A binder for this rhodanese domain-containing protein from Butyrivibrio faces a surface where methionine, isoleucine and aromatic side chains lie among lysines and acidic groups. The chemical problem is to cover nonpolar atoms without leaving nearby charges short of water or partners.

Target sequence: MLRFELINSKEMDKYVGNKHAMIIDVRDKTEFNEMHITDAVNIPIEKLEAMYDKMPKDFIYVLYCNGGGTGILAAKELFDRGHITRALLGGINAYDGNYIESE

Starting design, a 69-residue helical minibinder: MTREERRVRFLEKKLRFLASFGKDAASPELEDLLKEVEDFIKELEESGNGDPYLISRLERIRERVERAI

Computed backbone of the complex, before any changes:
Amino acid sequence: MLRFELINSKEMDKYVGNKHAMIIDVRDKTEFNEMHITDAVNIPIEKLEAMYDKMPKDFIYVLYCNGGGTGILAAKELFDRGHITRALLGGINAYDGNYIESE
Amino acid sequence: MTREERRVRFLEKKLRFLASFGKDAASPELEDLLKEVEDFIKELEESGNGDPYLISRLERIRERVERAI
């Protein structure tokens, strides 16, 4: 199994509802509340940066942001700390899957 | 999988994530989880069609969160 991958929308959809994966939206709360991927938890990037060394090891972390850059960097930081991680290519702006919701 | 089962699985997963921090888990996040769970139990009970096994799983989450707060 690859420990770090960039994934597309179809692959992202396979993580929705997966009990072994944590989907993390690293955007701000306002952006999250307007629209986000189902099953995502909002952890804004500055908060996540303070948590990199404390994240539990029993999840695959699937990260995304608006355009993909921040999500990729965060996935790499967690990967460097021994986690299995994925980042959504093109972020939520490029997401064309089946699982969008609002708060 | 149904929408309701996916929601219960999400809440169980969120509890596992927060519980992994032990006593360092942030109280606002645990309080939010408790409210989410209580609201969903109420929704399922008011629908009259709530799967009793899903409600039972939500009640176990509630108990664990209440102990952690």

All structures and outcomes here come from computation, with nothing measured. Each round changes the binder and compares it with the reference, the best design so far.

## Round 1: position 21

What does Phe21Leu do in the first helix?

Result: Predicted affinity is essentially unchanged. Leucine keeps phenylalanine's contacts with target Met51 and Lys54 and trades Pro56 for Met55, so either nonpolar shape seems to serve. Phe21 stays.

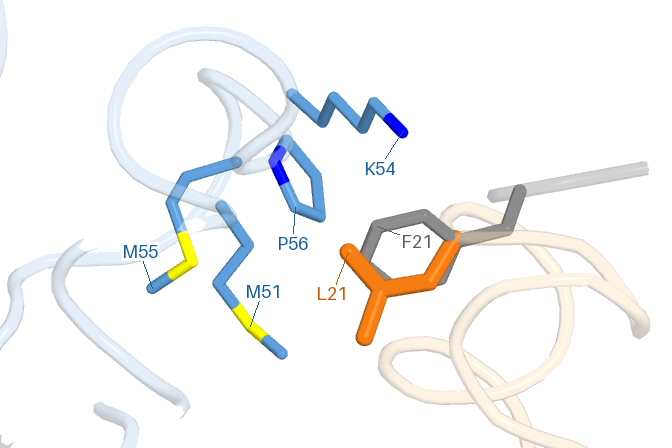
Phe21Leu beside target Met51, Lys54, Met55 and Pro56, with the old side chain gray, the new one orange and target residues blue. These views use one predicted model apiece and draw its polar contacts as dashes; the discussion ignores those that don't recur across predictions.

## Round 2: position 1

How does Met1His fare at the binder's N-terminus?

Result: It ranks about the same. Neither residue touches the target steadily, which probably explains the indifference. Met1 stays.

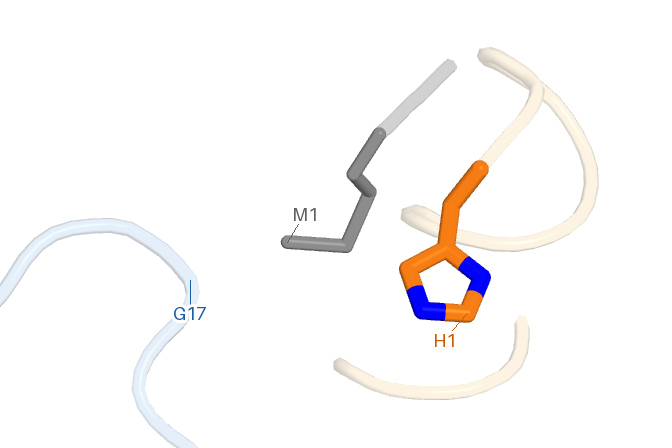
Met1His with target Gly17.

## Round 3: positions 16 and 17

What follows from Arg16Met with Phe17Val in the first helix?

Result: Predicted affinity decreases sharply, and no reliable complex emerges. In the reference, Arg16 hydrogen-bonds to the target's Lys19 backbone and touches Phe59, while Phe17 nestles among target Met22, Ile43, Met55, Pro56, Phe59 and Tyr61. Valine may underfill that hydrophobic patch, but the two effects cannot be separated.

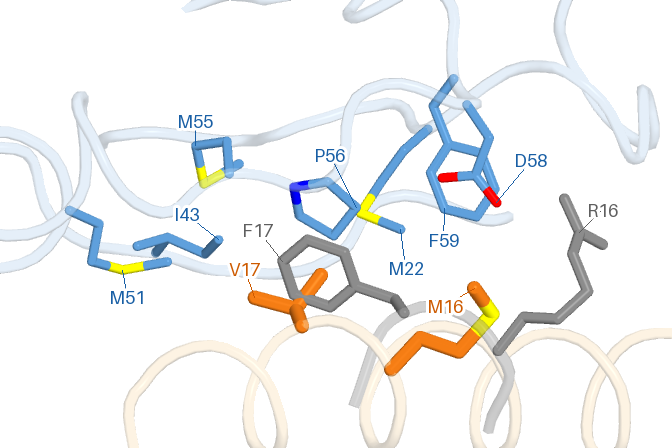
Arg16Met and Phe17Val near target Met22, Ile43, Met55, Pro56 and Phe59.

## Round 4: position 39

What does the charge reversal Asp39Arg do in the binder's second helix?

Result: It is expected to enhance affinity. Neither side chain makes steady target contact, and binder Arg16 loses its hydrogen bond, so the contacts do not explain the gain. Arg39 joins the reference.

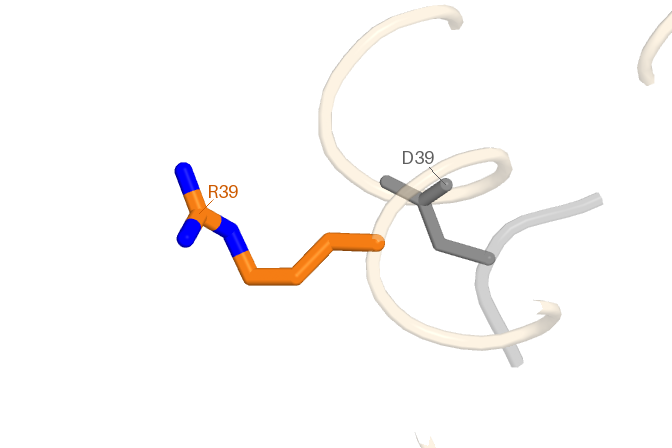
Asp39Arg, with no target residue close enough to draw.

## Round 5: position 13

How does Lys13Val affect the first helix's fit?

Result: The modelled interface deteriorates. Lysine hydrogen-bonds to the backbone of target Asn18 and Ala21 while lying against Lys19, Met22 and Phe59. Valine, short and without an amino group, keeps only Lys19 and Phe59, and binder Phe10 loses target Val41. Both reach and hydrogen bonding appear useful, and Lys13 stays.

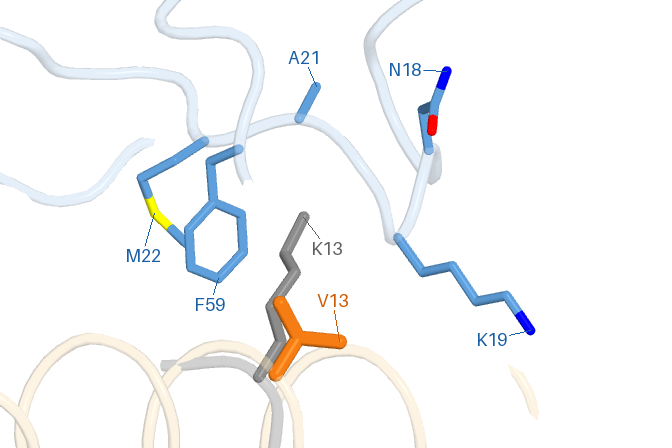
Lys13Val among target Asn18, Lys19, Ala21, Met22 and Phe59.

## Round 6: position 29

What happens with Glu29Ala in the second helix?

Result: The design ranks far lower and cannot be placed confidently on the target. Glutamate rests against target Lys47 and forms a salt bridge with it. Alanine offers neither the charge nor the reach, a likely cause. Glu29 stays.

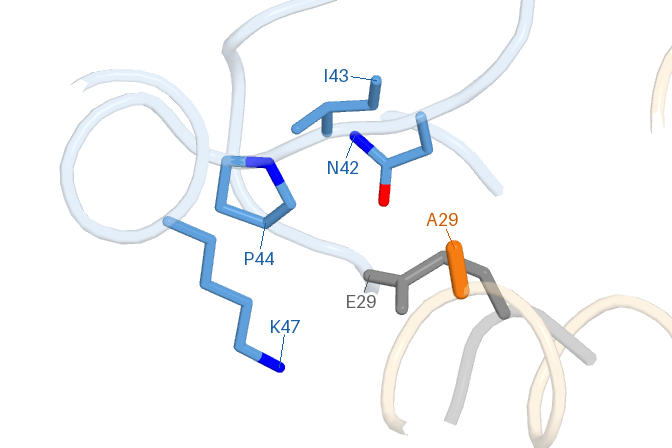
Glu29Ala near target Asn42, Ile43, Pro44 and Lys47.

## Round 7: positions 3 and 29

How do Arg3Glu and Glu29Ala behave together?

Result: Predicted affinity decreases greatly, with the binding arrangement again uncertain. Arg3, in the first helix, has no steady target partner in the reference. Removing Glu29, the partner of target Lys47, suffices for such a drop, so little is learned about position 3.

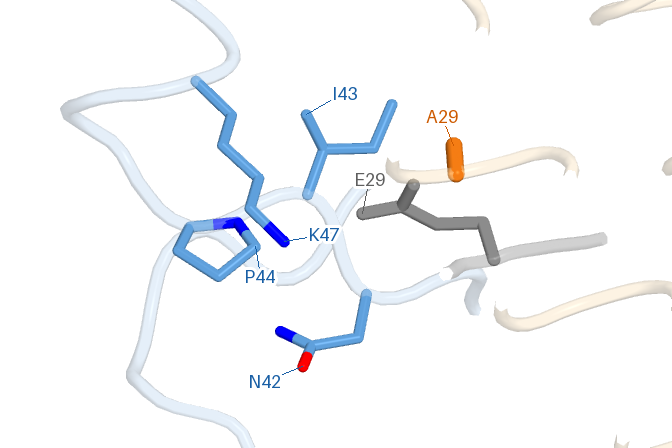
Glu29Ala with target Asn42, Ile43, Pro44 and Lys47.

## Round 8: position 10

What does Phe10Arg bring to the first helix?

Result: It is expected to reduce affinity substantially. Phenylalanine covers target Asp39 and Val41. Arginine keeps Asp39, loses Val41 and forms salt bridges with target Glu101 and Glu103, while binder Lys13 and Arg16 also gain polar contacts. These additions apparently cannot replace the ring's packing, perhaps because exposed charges are already well hydrated. Phe10 stays.

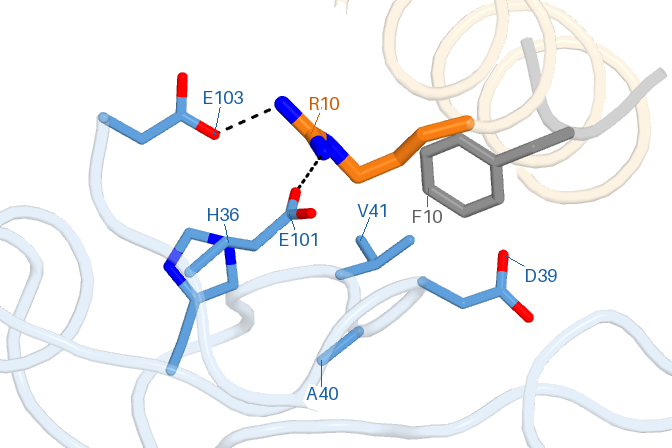
Phe10Arg near target Asp39, Val41, Glu101 and Glu103.

## Round 9: position 20

How does Ser20Phe fare in the first helix?

Result: It ranks lower. Both residues touch target Pro56, so the ring adds bulk without finding another partner, although binder Arg16 regains its hydrogen bond. Crowding is possible, but the contacts do not establish it. Ser20 stays.

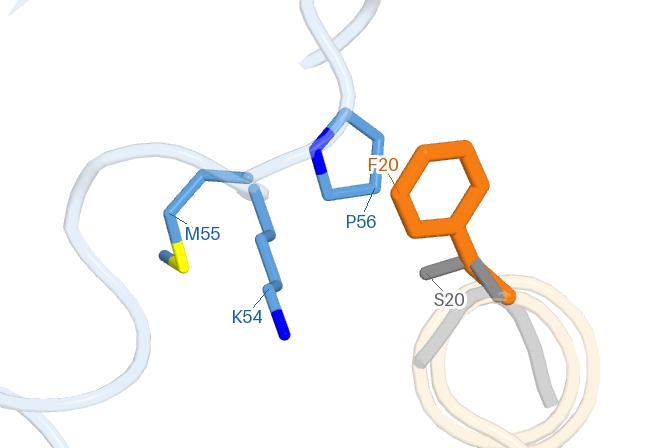
Ser20Phe beside target Lys54, Met55 and Pro56.

## Round 10: position 17

What is the effect of Phe17Arg?

Result: The modelled interface deteriorates severely, leaving no trustworthy pose. The phenyl ring sits in the target's hydrophobic patch around Met22, Ile43 and Phe59, where burying a charged guanidinium group would probably be costly.

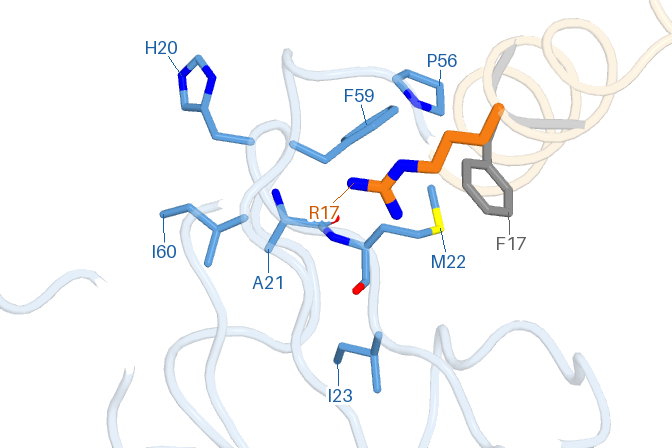
Phe17Arg, laid onto the earlier design's pose, near target Met22, Pro56 and Phe59.

## Round 11: position 29

What does Glu29Asp, a shorter acid, do?

Result: Predicted affinity holds about level. Aspartate preserves the salt bridge to target Lys47, though not the packing against it. Binder Arg16 regains its hydrogen bond, while Ala25 loses its backbone bond to target Lys47 and Asp32 its bridge to target Lys29. Either acid seems adequate, and Glu29 stays.

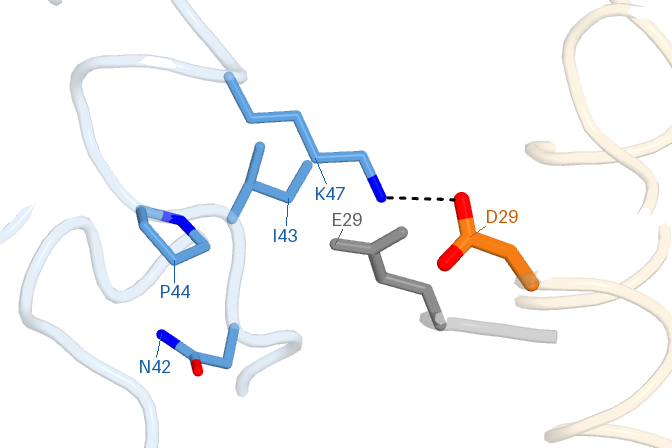
Glu29Asp near target Asn42, Ile43, Pro44 and Lys47.

## Round 12: position 17

How does the design respond to Phe17Lys?

Result: It ranks far lower, and its placement becomes unreliable. Lysine, like arginine, swaps a broad nonpolar ring for a flexible, charged chain, which plausibly suits the target's hydrophobic patch poorly. Phe17 stays.

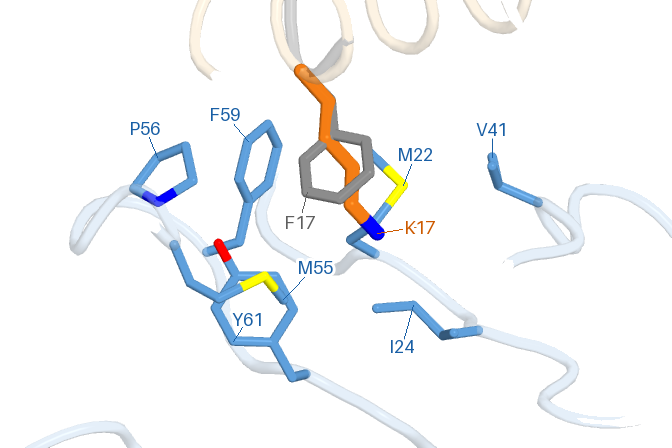
Phe17Lys, laid onto the earlier design's pose, among target Met22, Met55, Phe59 and Tyr61.

## Round 13: position 25

What comes of Ala25Leu in the second helix?

Result: Predicted affinity increases. Leucine retains alanine's backbone hydrogen bond to target Lys47 and reaches Lys54, whose long stem offers nonpolar surface. Binder Phe10 adds target Ala40 and Phe17 adds Met51, although Glu29 loses its packing against Lys47. Broader nonpolar contact likely accounts for the gain, and Leu25 joins Arg39 in the reference.

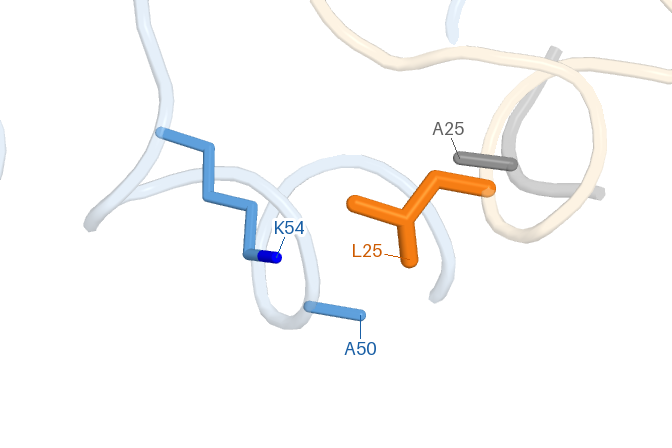
Ala25Leu beside target Ala50 and Lys54.

## Round 14: positions 10 and 29

How do Phe10Glu and Glu29Met fare together?

Result: The pair is expected to reduce affinity. Glu10 loses target Ala40 and Val41 and places an acid beside target Asp39. Met29 gives up the salt bridge but lies against target Ile43 and Lys47, which may be why a pose survives here, unlike with alanine. Either change could be responsible, and neither is kept.

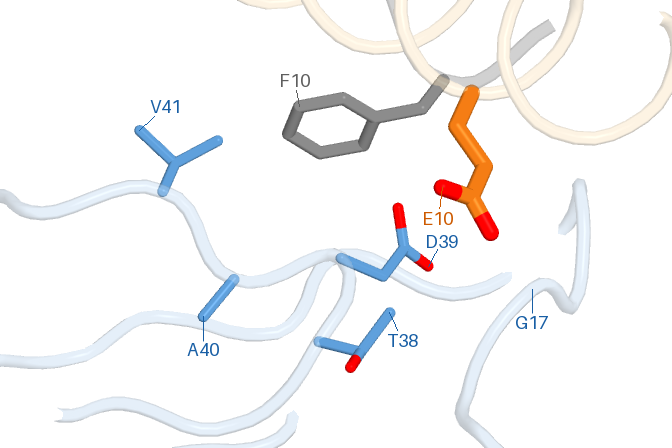
Phe10Glu near target Thr38, Asp39, Ala40 and Val41.

## Round 15: positions 10 and 29

What about Phe10Leu with Glu29Asp?

Result: The modelled interface deteriorates. Leucine touches target Asp39 but misses Ala40 and Val41. Asp29 still pairs with target Lys47, while binder Leu25 loses its backbone bond and Asp32 its salt bridge. Glu29Asp was neutral on an earlier reference, so suspicion falls on the missing ring, though leucine is not tested alone.

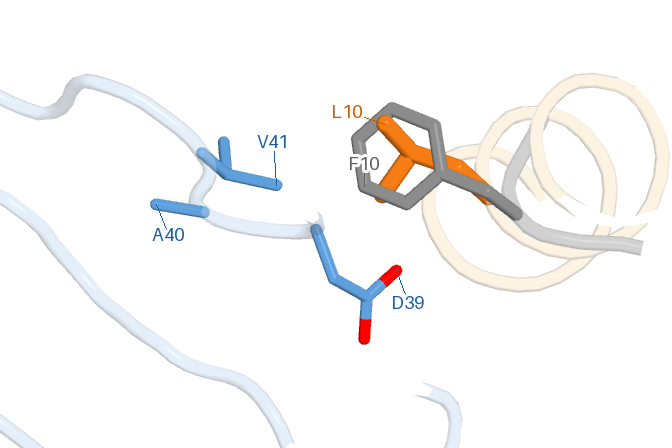
Phe10Leu beside target Asp39, Ala40 and Val41.

## Round 16: positions 16 and 28

What do Arg16Tyr and Pro28Asp do, one in each helix?

Result: The modelled interface improves. In this reference, Arg16 forms a salt bridge with target Asp58 and touches Phe59; tyrosine hydrogen-bonds to Asp58 and rests against both. Pro28 only grazes target Lys47, whereas aspartate forms a salt bridge with it. Binder Arg39 now pairs with target Glu103, and nonpolar contacts shift in both directions. Neither change can be credited alone, and both enter the reference.

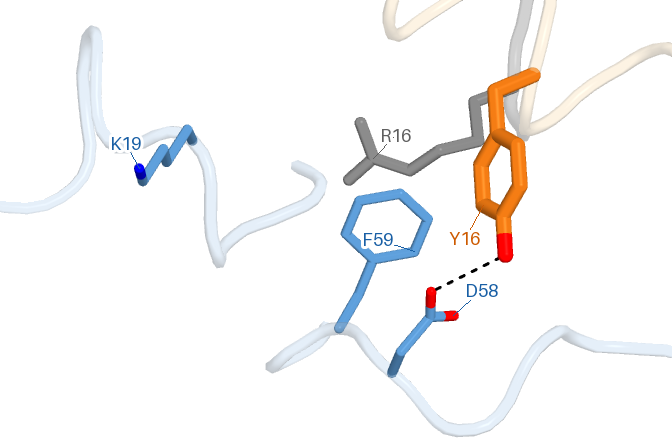
Arg16Tyr near target Lys19, Asp58 and Phe59.

## Round 17: positions 16 and 36

What follows from Tyr16Arg with Glu36Arg?

Result: Predicted affinity decreases. Arg16 keeps target Phe59 and bonds to the Lys19 backbone, but loses Asp58. In the second helix, Arg36 replaces a like-charge encounter with target Glu103 by a salt bridge. However, binder Asp28, Asp32 and Arg39 all lose their bridges, which may outweigh that gain. The two changes cannot be disentangled, and neither is kept.

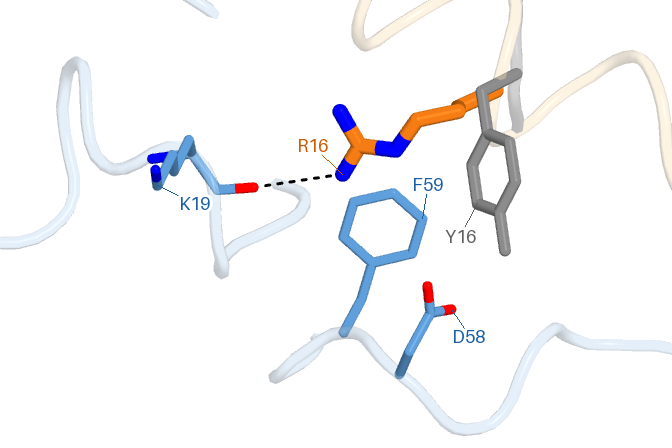
Tyr16Arg near target Lys19, Asp58 and Phe59.

## What the predictions favor

The best design comes from round 16 and carries Arg16Tyr, Ala25Leu, Pro28Asp and Asp39Arg. It ranks far higher than the start, with a confidently predicted interface.

Final sequence: MTREERRVRFLEKKLYFLASFGKDLASDELEDLLKEVERFIKELEESGNGDPYLISRLERIRERVERAI

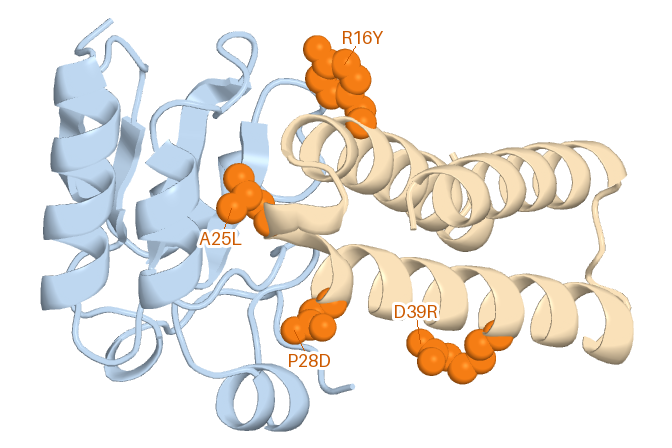
The final complex, with the target pale blue, the binder pale orange and side chains that differ from the start as orange spheres.

On the binder's first helix, the predictions favor Phe17 in the target's hydrophobic patch, Phe10 over target Val41, and Lys13 reaching the target backbone. Position 21 accepts phenylalanine or leucine. Tyr16 appears to suit target Asp58 and Phe59, though its support comes only from paired changes.

On the second helix, they favor Leu25 against target Met51 and Lys54, and an acid at position 29 facing target Lys47, plausibly helped by Asp28. Arg39 is also favored, although its gain precedes any direct contact.

They argue against positive charge at binder positions 10 and 17, valine at 13, a bulky ring at 20 and alanine at 29. In these models, extra salt bridges are a poor exchange for well-placed aromatic packing.